# Designing a minibinder against a Parcubacteria Nudix hydrolase domain-containing protein

Target sequence: MRDKDNMGEELQKITRVGFLIYDPHEELVLIHKRDDKEGIASRGKWDYFGGDLKSVDLSDPEYALSRELYEELGISVNKDCIKILPSIDRHKNERMYYILFPKYRTPDFRLGEGSGFIWFSFDQALSLDTDTGLKEYLRKLKDIVKP

Starting binder, 81 residues: MSFLEEIAELLAEALREGGSYEIYEPDRRSKKKKKKKSKKKRRGYFIRYKRPGEKSQPLGLYITDEELEEVLELAEELEAA

Computed backbone of the complex, before any changes:
């Protein structure tokens, strides 16, 4: 028995990463609007950030997360700010994270993808018209940070 | 409703209530170096809007200059309605 990829022996292979940005002091989450163009999953909908693993990630979700943070928002974050969020059934091949990041640092972002973003309270975000798994992840996050 | 229309409604609602907004470009260095030729290229804009007595709310847009103009024109039209 070899531990080639020990998390994957009886589990799904991870093929994408996703993340939410969370401000714990203001209790706001950052949600973006995906581009409304052909070939994009959940096009034109409010969604969490993320993307497929690429060959340059060498099958490493943490490399993929860092790359997606830089590509989508133009930032790097301390490892201590990166938290794992439990997966959901409809996205079994996704590693999901939430990132502690204060709203007042929004000007540090350099947007490179999507149409835009808004900071929402949990109640506002849960009311969005979307069917992307976002709400399932939001409920999990809310349970963790507002027990 | 399109994303730009959603943003325009948001701004119009804030303005109707006596609020305000400011538009910022997140990277002034790139604007100077681009010499305005990038008018059709998307870039990051931040809008900080505020209703009286409330905290300001930043939102980010990754849109072209033309799309920004459309949002602002629509917000003005919606405010006046």
């Amino acid at each position: 028995m070899r531990d080639k990829d020990n998390m994957g022996e009886e589990l799904q292979k991870i093929t994408r990463v996703g993340f939410l940005i969370y401000d714990p002091h203001e209790e706001l989450v950052l949600i973006h609007k995906r581009d409304d163009k052909e070939g994009i999953a959940s096009r034109g909908k409010w969604d969490y950030f993320g993307g497929d693993l690429k060959s340059v990630d060498l099958s490493d979700p943490e490399y993929a997360l860092s790359r997606e943070l830089y590509e989508e928002l133009g930032i790097s974050v301390n490892k201590d700010c990166i938290k794992i969020l439990p997966s959901i059934d409809r996205h079994k091949n996704e590693r999901m994270y939430y990132i502690l990041f204060p709203k007042y640092r929004t000007p540090d972002f350099r947007l490179g993808e999507g149409s835009g973003f808004i900071w929402f309270s949990f109640d506002q975000a849960l009311s969005l018209d979307t069917d992307t798994g976002l709400k399932e992840y939001l409920r999990k996050l809310k349970d963790i940070v507002k027990p | 409703m399109s994303f730009l229309e959603e943003i325009a409604e948001l701004l119009a609602e804030a303005l109707r209530e006596g609020g305000s907004y400011e538009i910022y470009e997140p990277d002034r260095r790139s604007k100077k170096k681009k010499k305005k030729k990038s008018k059709k290229k998307r870039r990051g804009y931040f809008i900080r809007y505020k209703r009286p007595g409330e905290k300001s709310q930043p939102l980010g847009l990754y849109i072209t200059d033309e799309e920004l103009e459309e949002v602002l024109e629509l917000a003005e039209e919606l405010e006046a309605a």

The site on the target, a Nudix hydrolase domain-containing protein from the Parcubacteria group, includes the strand S115 to F120, the stretch from K103 to E113 before it, and nearby K33 and W46. All structures and binding changes here are computed predictions, not lab measurements. The starting binder, which has no reliably modelled placement on the target, is the first lead.

## Round 1

Taken alone, the E6->D + G44->L + I63->P variant is predicted to bind less tightly than the current lead. It shortens an acid in the binder's first helix, adds bulk to strand 2 and puts proline, generally a poor strand residue, in strand 3. Neither version docks reliably, so contacts cannot explain the drop.

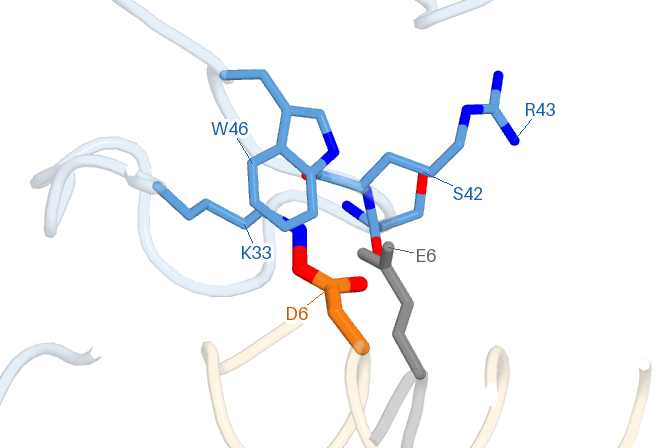
E6->D near target K33, S42, R43 and W46, with the old side chain gray, the new one orange and target residues blue. Each close-up shows one of several predicted models, with close polar atoms joined by dashes; the discussion ignores those that don't recur across predictions.

## Round 2

Once L10->S is adopted, the binder is expected to bind more loosely. Placement remains uncertain, though swapping leucine for a small polar residue could weaken the first helix.

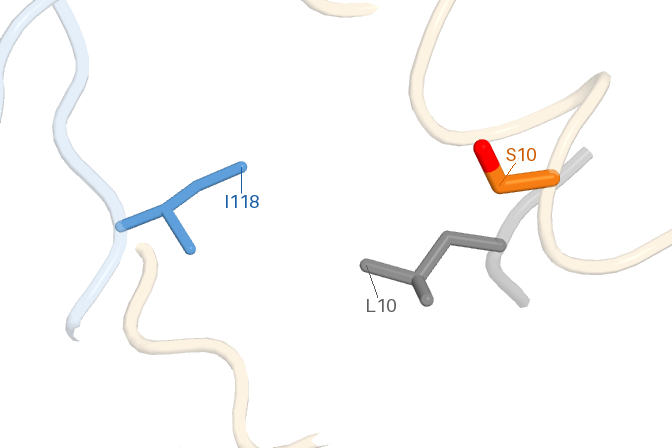
L10->S with target I118.

## Round 3

With F3->E + K55->I in place, predicted engagement is worse than the current lead's. The first helix trades a ring for an acid and a loop loses a positive charge, but there is still no dependable interface to interpret.

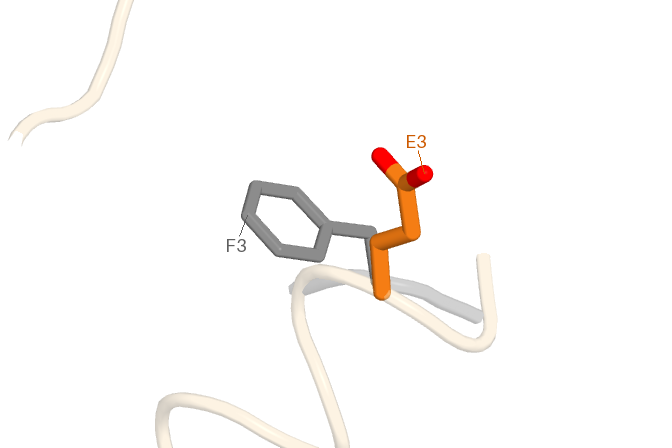
F3->E, with the old binder overlaid on the new pose and no target residue close enough to draw.

## Round 4

G44->Q + P58->D appears to improve predicted binding, and a defined interface emerges. Binder Q44, in strand 2, rests against target L111 and hydrogen-bonds to the backbone of F109 and L111. Binder D58, in strand 3, forms a salt bridge with target K103 and pairs backbones with W119. Removing proline frees a backbone NH, which plausibly helps strand pairing, although neither substitution is isolated. Both are carried forward.

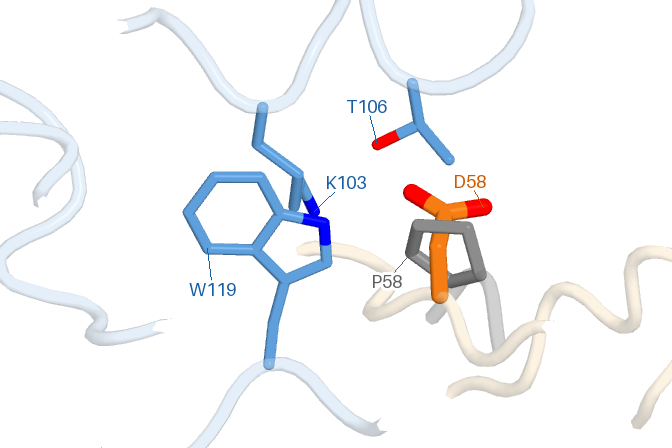
P58->D with target K103, T106 and W119.

## Round 5

If D58->M is tested, it should come out about level with the current lead. Methionine gives up the bonds to target K103 and W119 and leans on T106, while binder K55 loses its salt bridge to target E26. Nonpolar contact may offset these losses. The lead keeps D58.

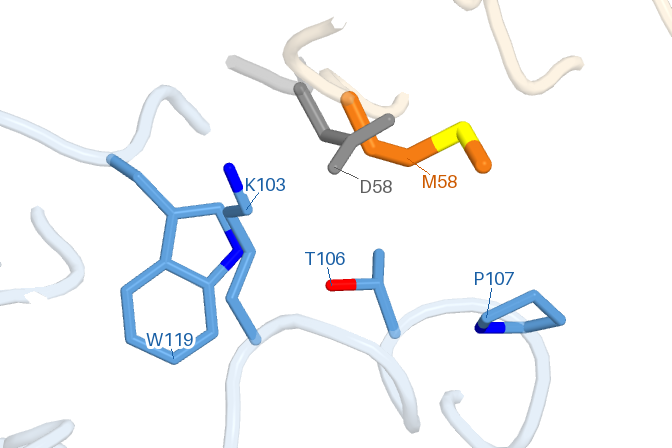
D58->M with target K103, T106, P107 and W119.

## Round 6

For this binder, R42->E + Q44->F is predicted to hinder binding, and the complex becomes uncertain. In the lead, the binder's loop residue R42 grazes target D35 and G114, so an acid there might be repelled. Phenylalanine also cannot make Q44's side-chain hydrogen bonds. Either could be responsible.

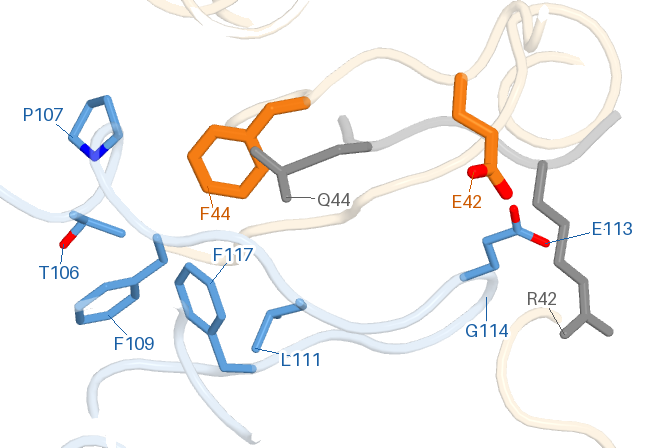
Q44->F and R42->E with target P107, F109, L111 and E113 among the residues drawn.

## Round 7

The D58->Y + L61->F variant is expected to bind less tightly than the current lead, and it has no settled placement. Strand 3 gains rings in place of the acid that pairs with target K103 and a leucine that brushes target L111 and S115. Since methionine is tolerated at 58, crowding is a likelier cause than lost charge alone.

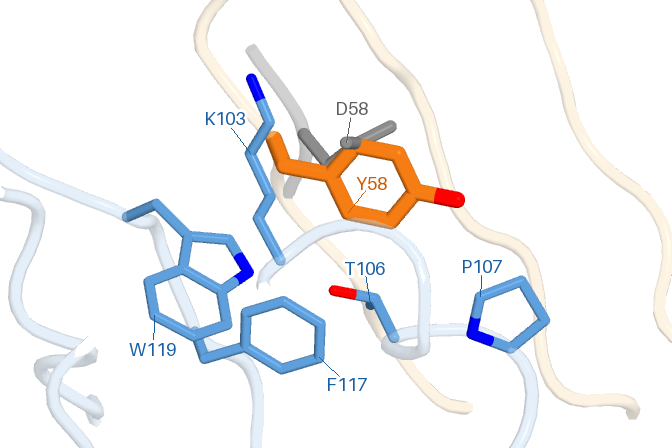
D58->Y with target K103, T106, F117 and W119 among the residues drawn.

## Round 8

Once R42->K + Q44->R + K55->L is adopted, the binder is expected to bind far more loosely, with no reliable docking. Leucine cannot keep binder K55's salt bridge to target E26, and arginine at 44 brings positive charge near target R110. Repulsion is plausible, but the three effects cannot be separated.

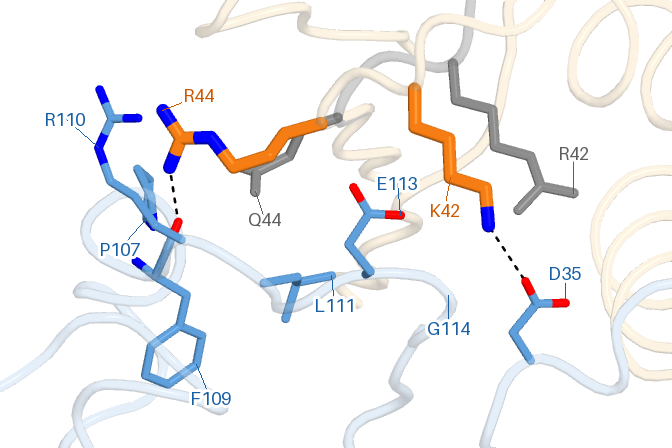
Q44->R and R42->K with target D35, R110, L111 and E113 among the residues drawn.

## Round 9

With S56->W in place, predicted engagement is about as good as the current lead's. This loop residue bonds to target K103 through its backbone, which tryptophan does too. Elsewhere, binder F3 gains contact with target S115 and binder R42 bonds to target D35 and G114, while binder Y62 leaves target E113. The lead keeps S56.

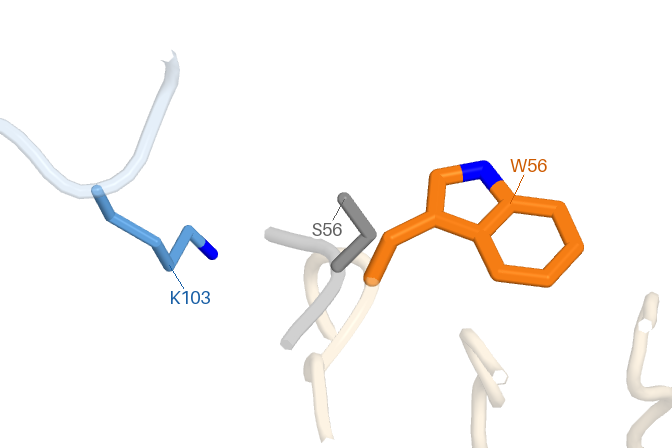
S56->W with target K103.

## Round 10

R42->K + F46->L appears to impair predicted binding and unsettles the complex. Binder F46, in strand 2, covers target T106, P107 and F117 in the lead. Leucine offers less surface, and lysine has fewer hydrogen-bonding options than arginine, but the pair does not reveal which matters.

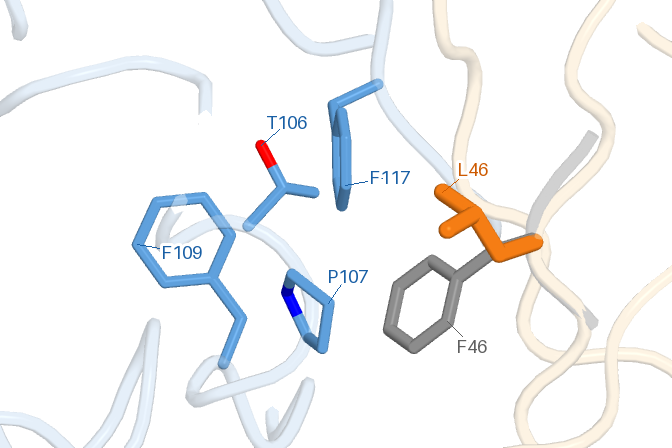
F46->L with target T106, P107, F109 and F117.

## Round 11

If Q44->D is tested, it should come out ahead of the current lead. Aspartate keeps the hydrogen bond to the backbone of target L111, gives up the one to F109, and lies against R110 rather than L111. A short acid probably suits a backbone NH beside a positive residue, although no salt bridge is modelled. Binder F3 also reaches target S115, and binder K55 bonds to the backbone of target E26. D44 is carried forward.

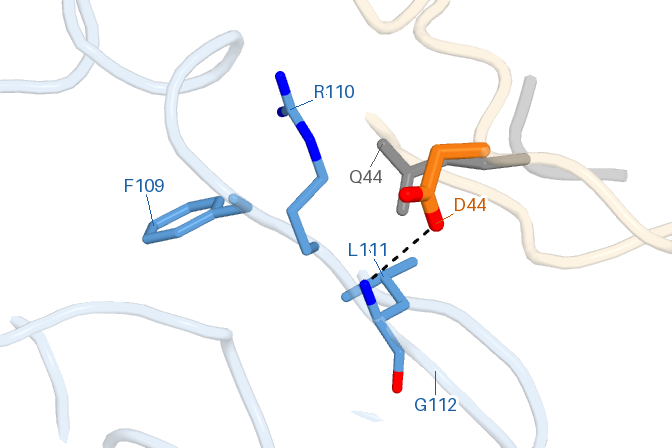
Q44->D with target F109, R110, L111 and G112.

## Round 12

For this binder, S2->T + I7->V is predicted to help binding. Near the binder's N-terminus, T2 grazes target K33 where serine had no lasting contact, while V7 loses isoleucine's faint touch on target I118. Binder F3 now meets I118, and binder D27 pairs backbones with target P107. The benefit may be indirect, through reseating of the first helix. Both substitutions are carried forward.

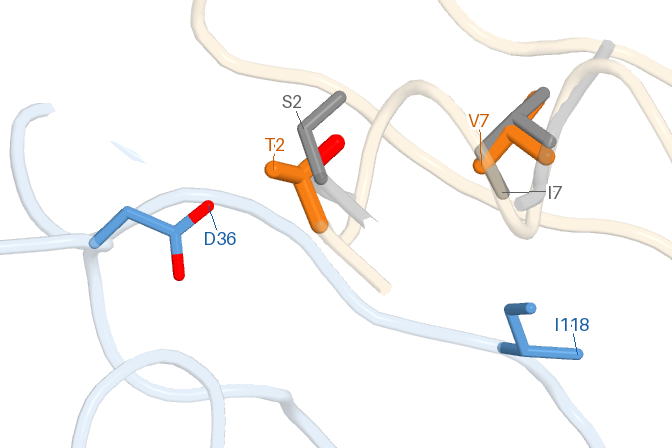
S2->T and I7->V with target D36 and I118.

## Round 13

The E6->D + L61->E variant is predicted to bind far less tightly than the current lead, and its placement is unresolved. Binder E6 forms a salt bridge with target K33 and lies against W46, and the shorter aspartate may not reach. Glutamate at 61 puts charge where leucine skims target L111, S115 and G116. Either change could be costly.

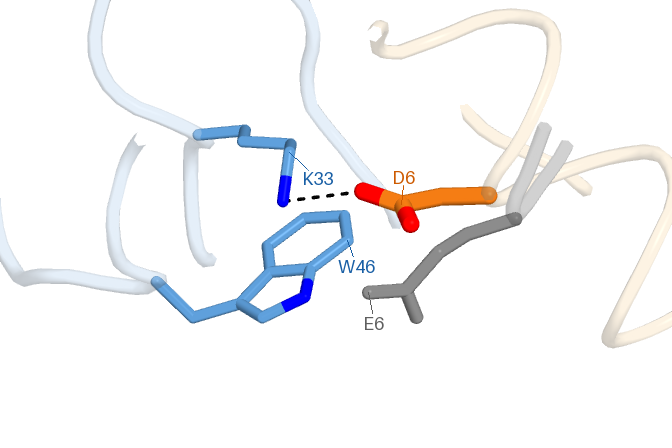
E6->D with target K33 and W46.

## Round 14

Once Y24->F + D27->Q is adopted, the binder is expected to bind more loosely. Both are loop positions, and either ring at 24 sits against target P107. Q27 removes a like-charge approach to target D108, and its backbone bonds to R110 instead of P107. Further away, binder S56 and D58 lose bonds to target K103, and binder Q57 loses its bond to target W119. Those losses may outweigh the local relief.

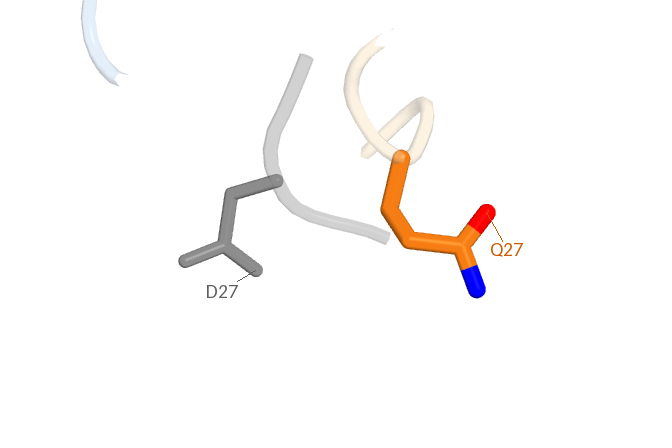
D27->Q, with the old binder overlaid on the new pose and no target residue close enough to draw.

## Round 15

With F3->E + F46->M + L59->M in place, predicted engagement is far worse than the current lead's, and no trustworthy complex remains. Binder F3 fills a patch formed by target K33, W46 and S115 to I118. Binder F46 covers target T106, P107, F109 and F117, and binder L59 meets target I118. Putting charge into F3's largely nonpolar seat is a likely cause, though it is not isolated.

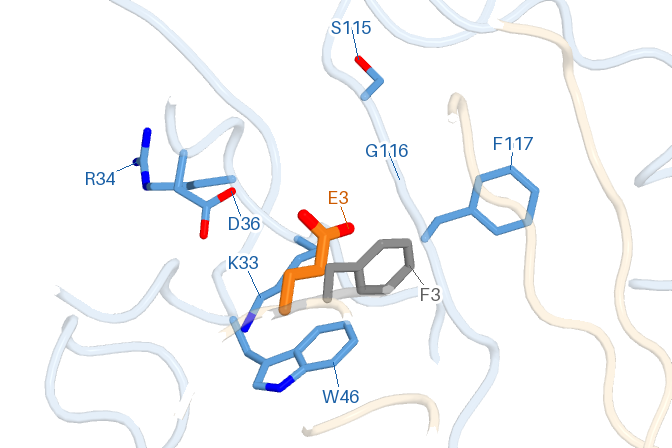
F3->E with target K33, D36, W46 and F117 among the residues drawn.

## Round 16

F3->W + E9->V + Y49->F appears to improve predicted binding. Binder W3 keeps contact with target K33, W46 and I118, leaves S115 to F117, and bonds through its backbone to D36. In strand 2, F49 settles against target I118, which tyrosine only grazed. Position 9 has no lasting target contact either way.

Binder D58 adds contact and a hydrogen bond with target T106. Binder D27 loses both its bond to target P107 and its unfavorable approach to D108, and binder K55 loses its salt bridge. Better nonpolar cover of I118 may explain the gain, but credit cannot be assigned. All three substitutions are carried forward.

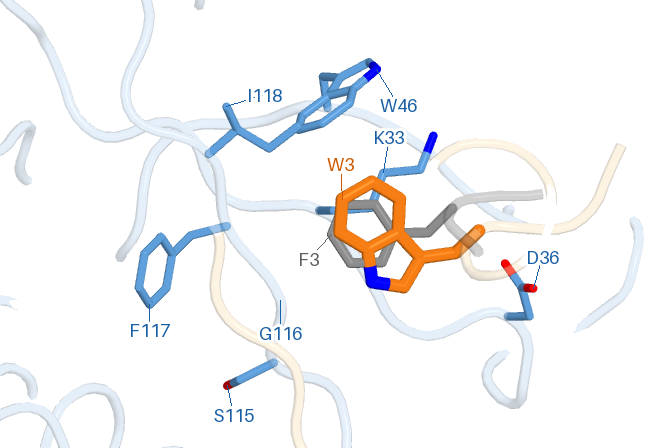
F3->W with target K33, D36, W46 and I118 among the residues drawn.

## Round 17

If S30->P + F46->N is tested, it should come out about level with the current lead. Loop position 30 stays clear of the target. N46 only skims target T106, P107 and F117, where phenylalanine made broad contact, and binder D58 lets go of T106. The contacts do not explain why this costs so little. The lead is unchanged.

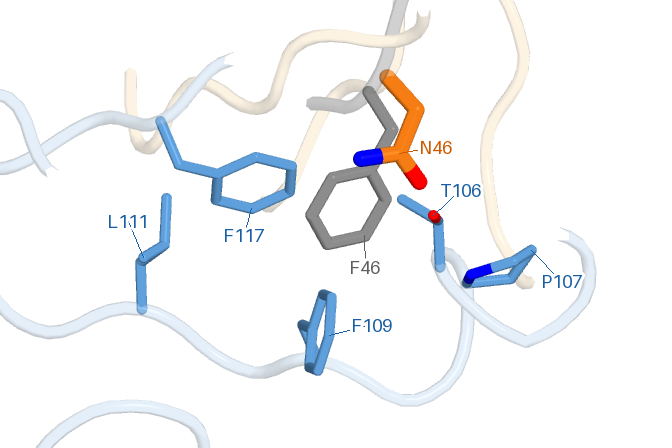
F46->N with target T106, P107, F109, L111 and F117.

## Round 18

For this binder, R42->K + S56->L + L59->Q is predicted to hinder binding severely, leaving no clear placement. In the lead, binder R42 forms a salt bridge with target E113, S56 hydrogen-bonds to target K103, and L59 rests on target I118. Tryptophan was tolerated at 56 earlier, so suspicion falls more on the lysine or on a polar glutamine against I118.

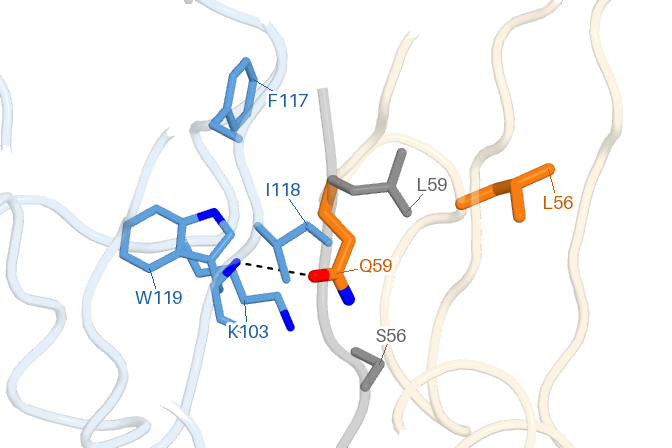
L59->Q and S56->L with target K103, F117, I118 and W119.

## Round 19

Taken alone, the W3->D variant is expected to bind far less tightly than the current lead, and it no longer docks reliably. A small acid cannot replace the ring's cover of target K33, W46 and I118, and it may be repelled by D36. This single substitution supports reading the earlier F3->E variants as the loss of a nonpolar anchor.

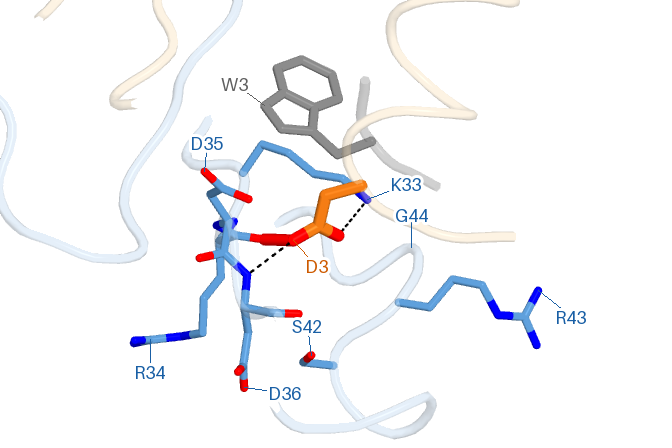
W3->D with target K33, R34, D35 and D36 among the residues drawn.

## The final design

The best design is the lead from round 16. It differs from the start by S2->T + F3->W + I7->V + E9->V + G44->D + Y49->F + P58->D, has a confidently modelled interface, and is predicted to bind far better.

Final binder: MTWLEEVAVLLAEALREGGSYEIYEPDRRSKKKKKKKSKKKRRDYFIRFKRPGEKSQDLGLYITDEELEEVLELAEELEAA

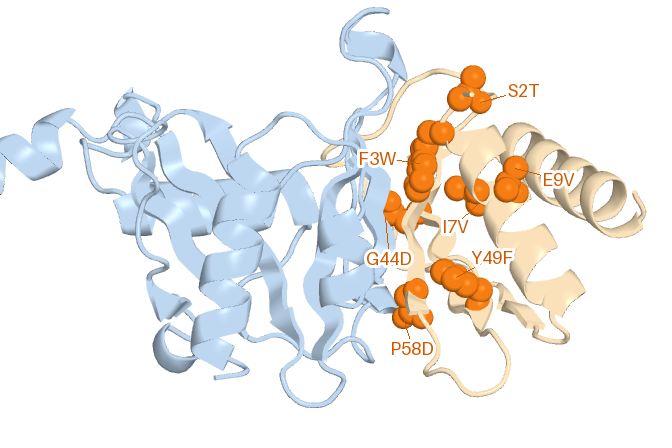
The final complex, with the target pale blue, the binder pale orange and side chains that differ from the start as orange spheres.

## What the target wants

The predictions favor a large aromatic residue at binder position 3, against target K33, W46 and I118, with nonpolar F49 and L59 also covering I118. They favor a third strand that pairs with the target's strand, through the backbones of binder D58 and G60 with target W119 and F117. At 44, aspartate is preferred to glutamine beside target R110 and L111.

Around this core, the model places binder E6 against target K33, R42 against E113, D58 against K103, Y24 against P107, and Y62 against L111 to E113. Position 58 also accepts methionine and 56 accepts tryptophan. Binder F46 makes broad contact, yet is replaceable by asparagine alongside S30->P.

The clearest thing to avoid is an acid at position 3. On the weaker evidence of combined substitutions, the predictions also disfavor proline at 58, large side chains at 44, a polar residue at 59, replacing L61 or R42, and shortening E6.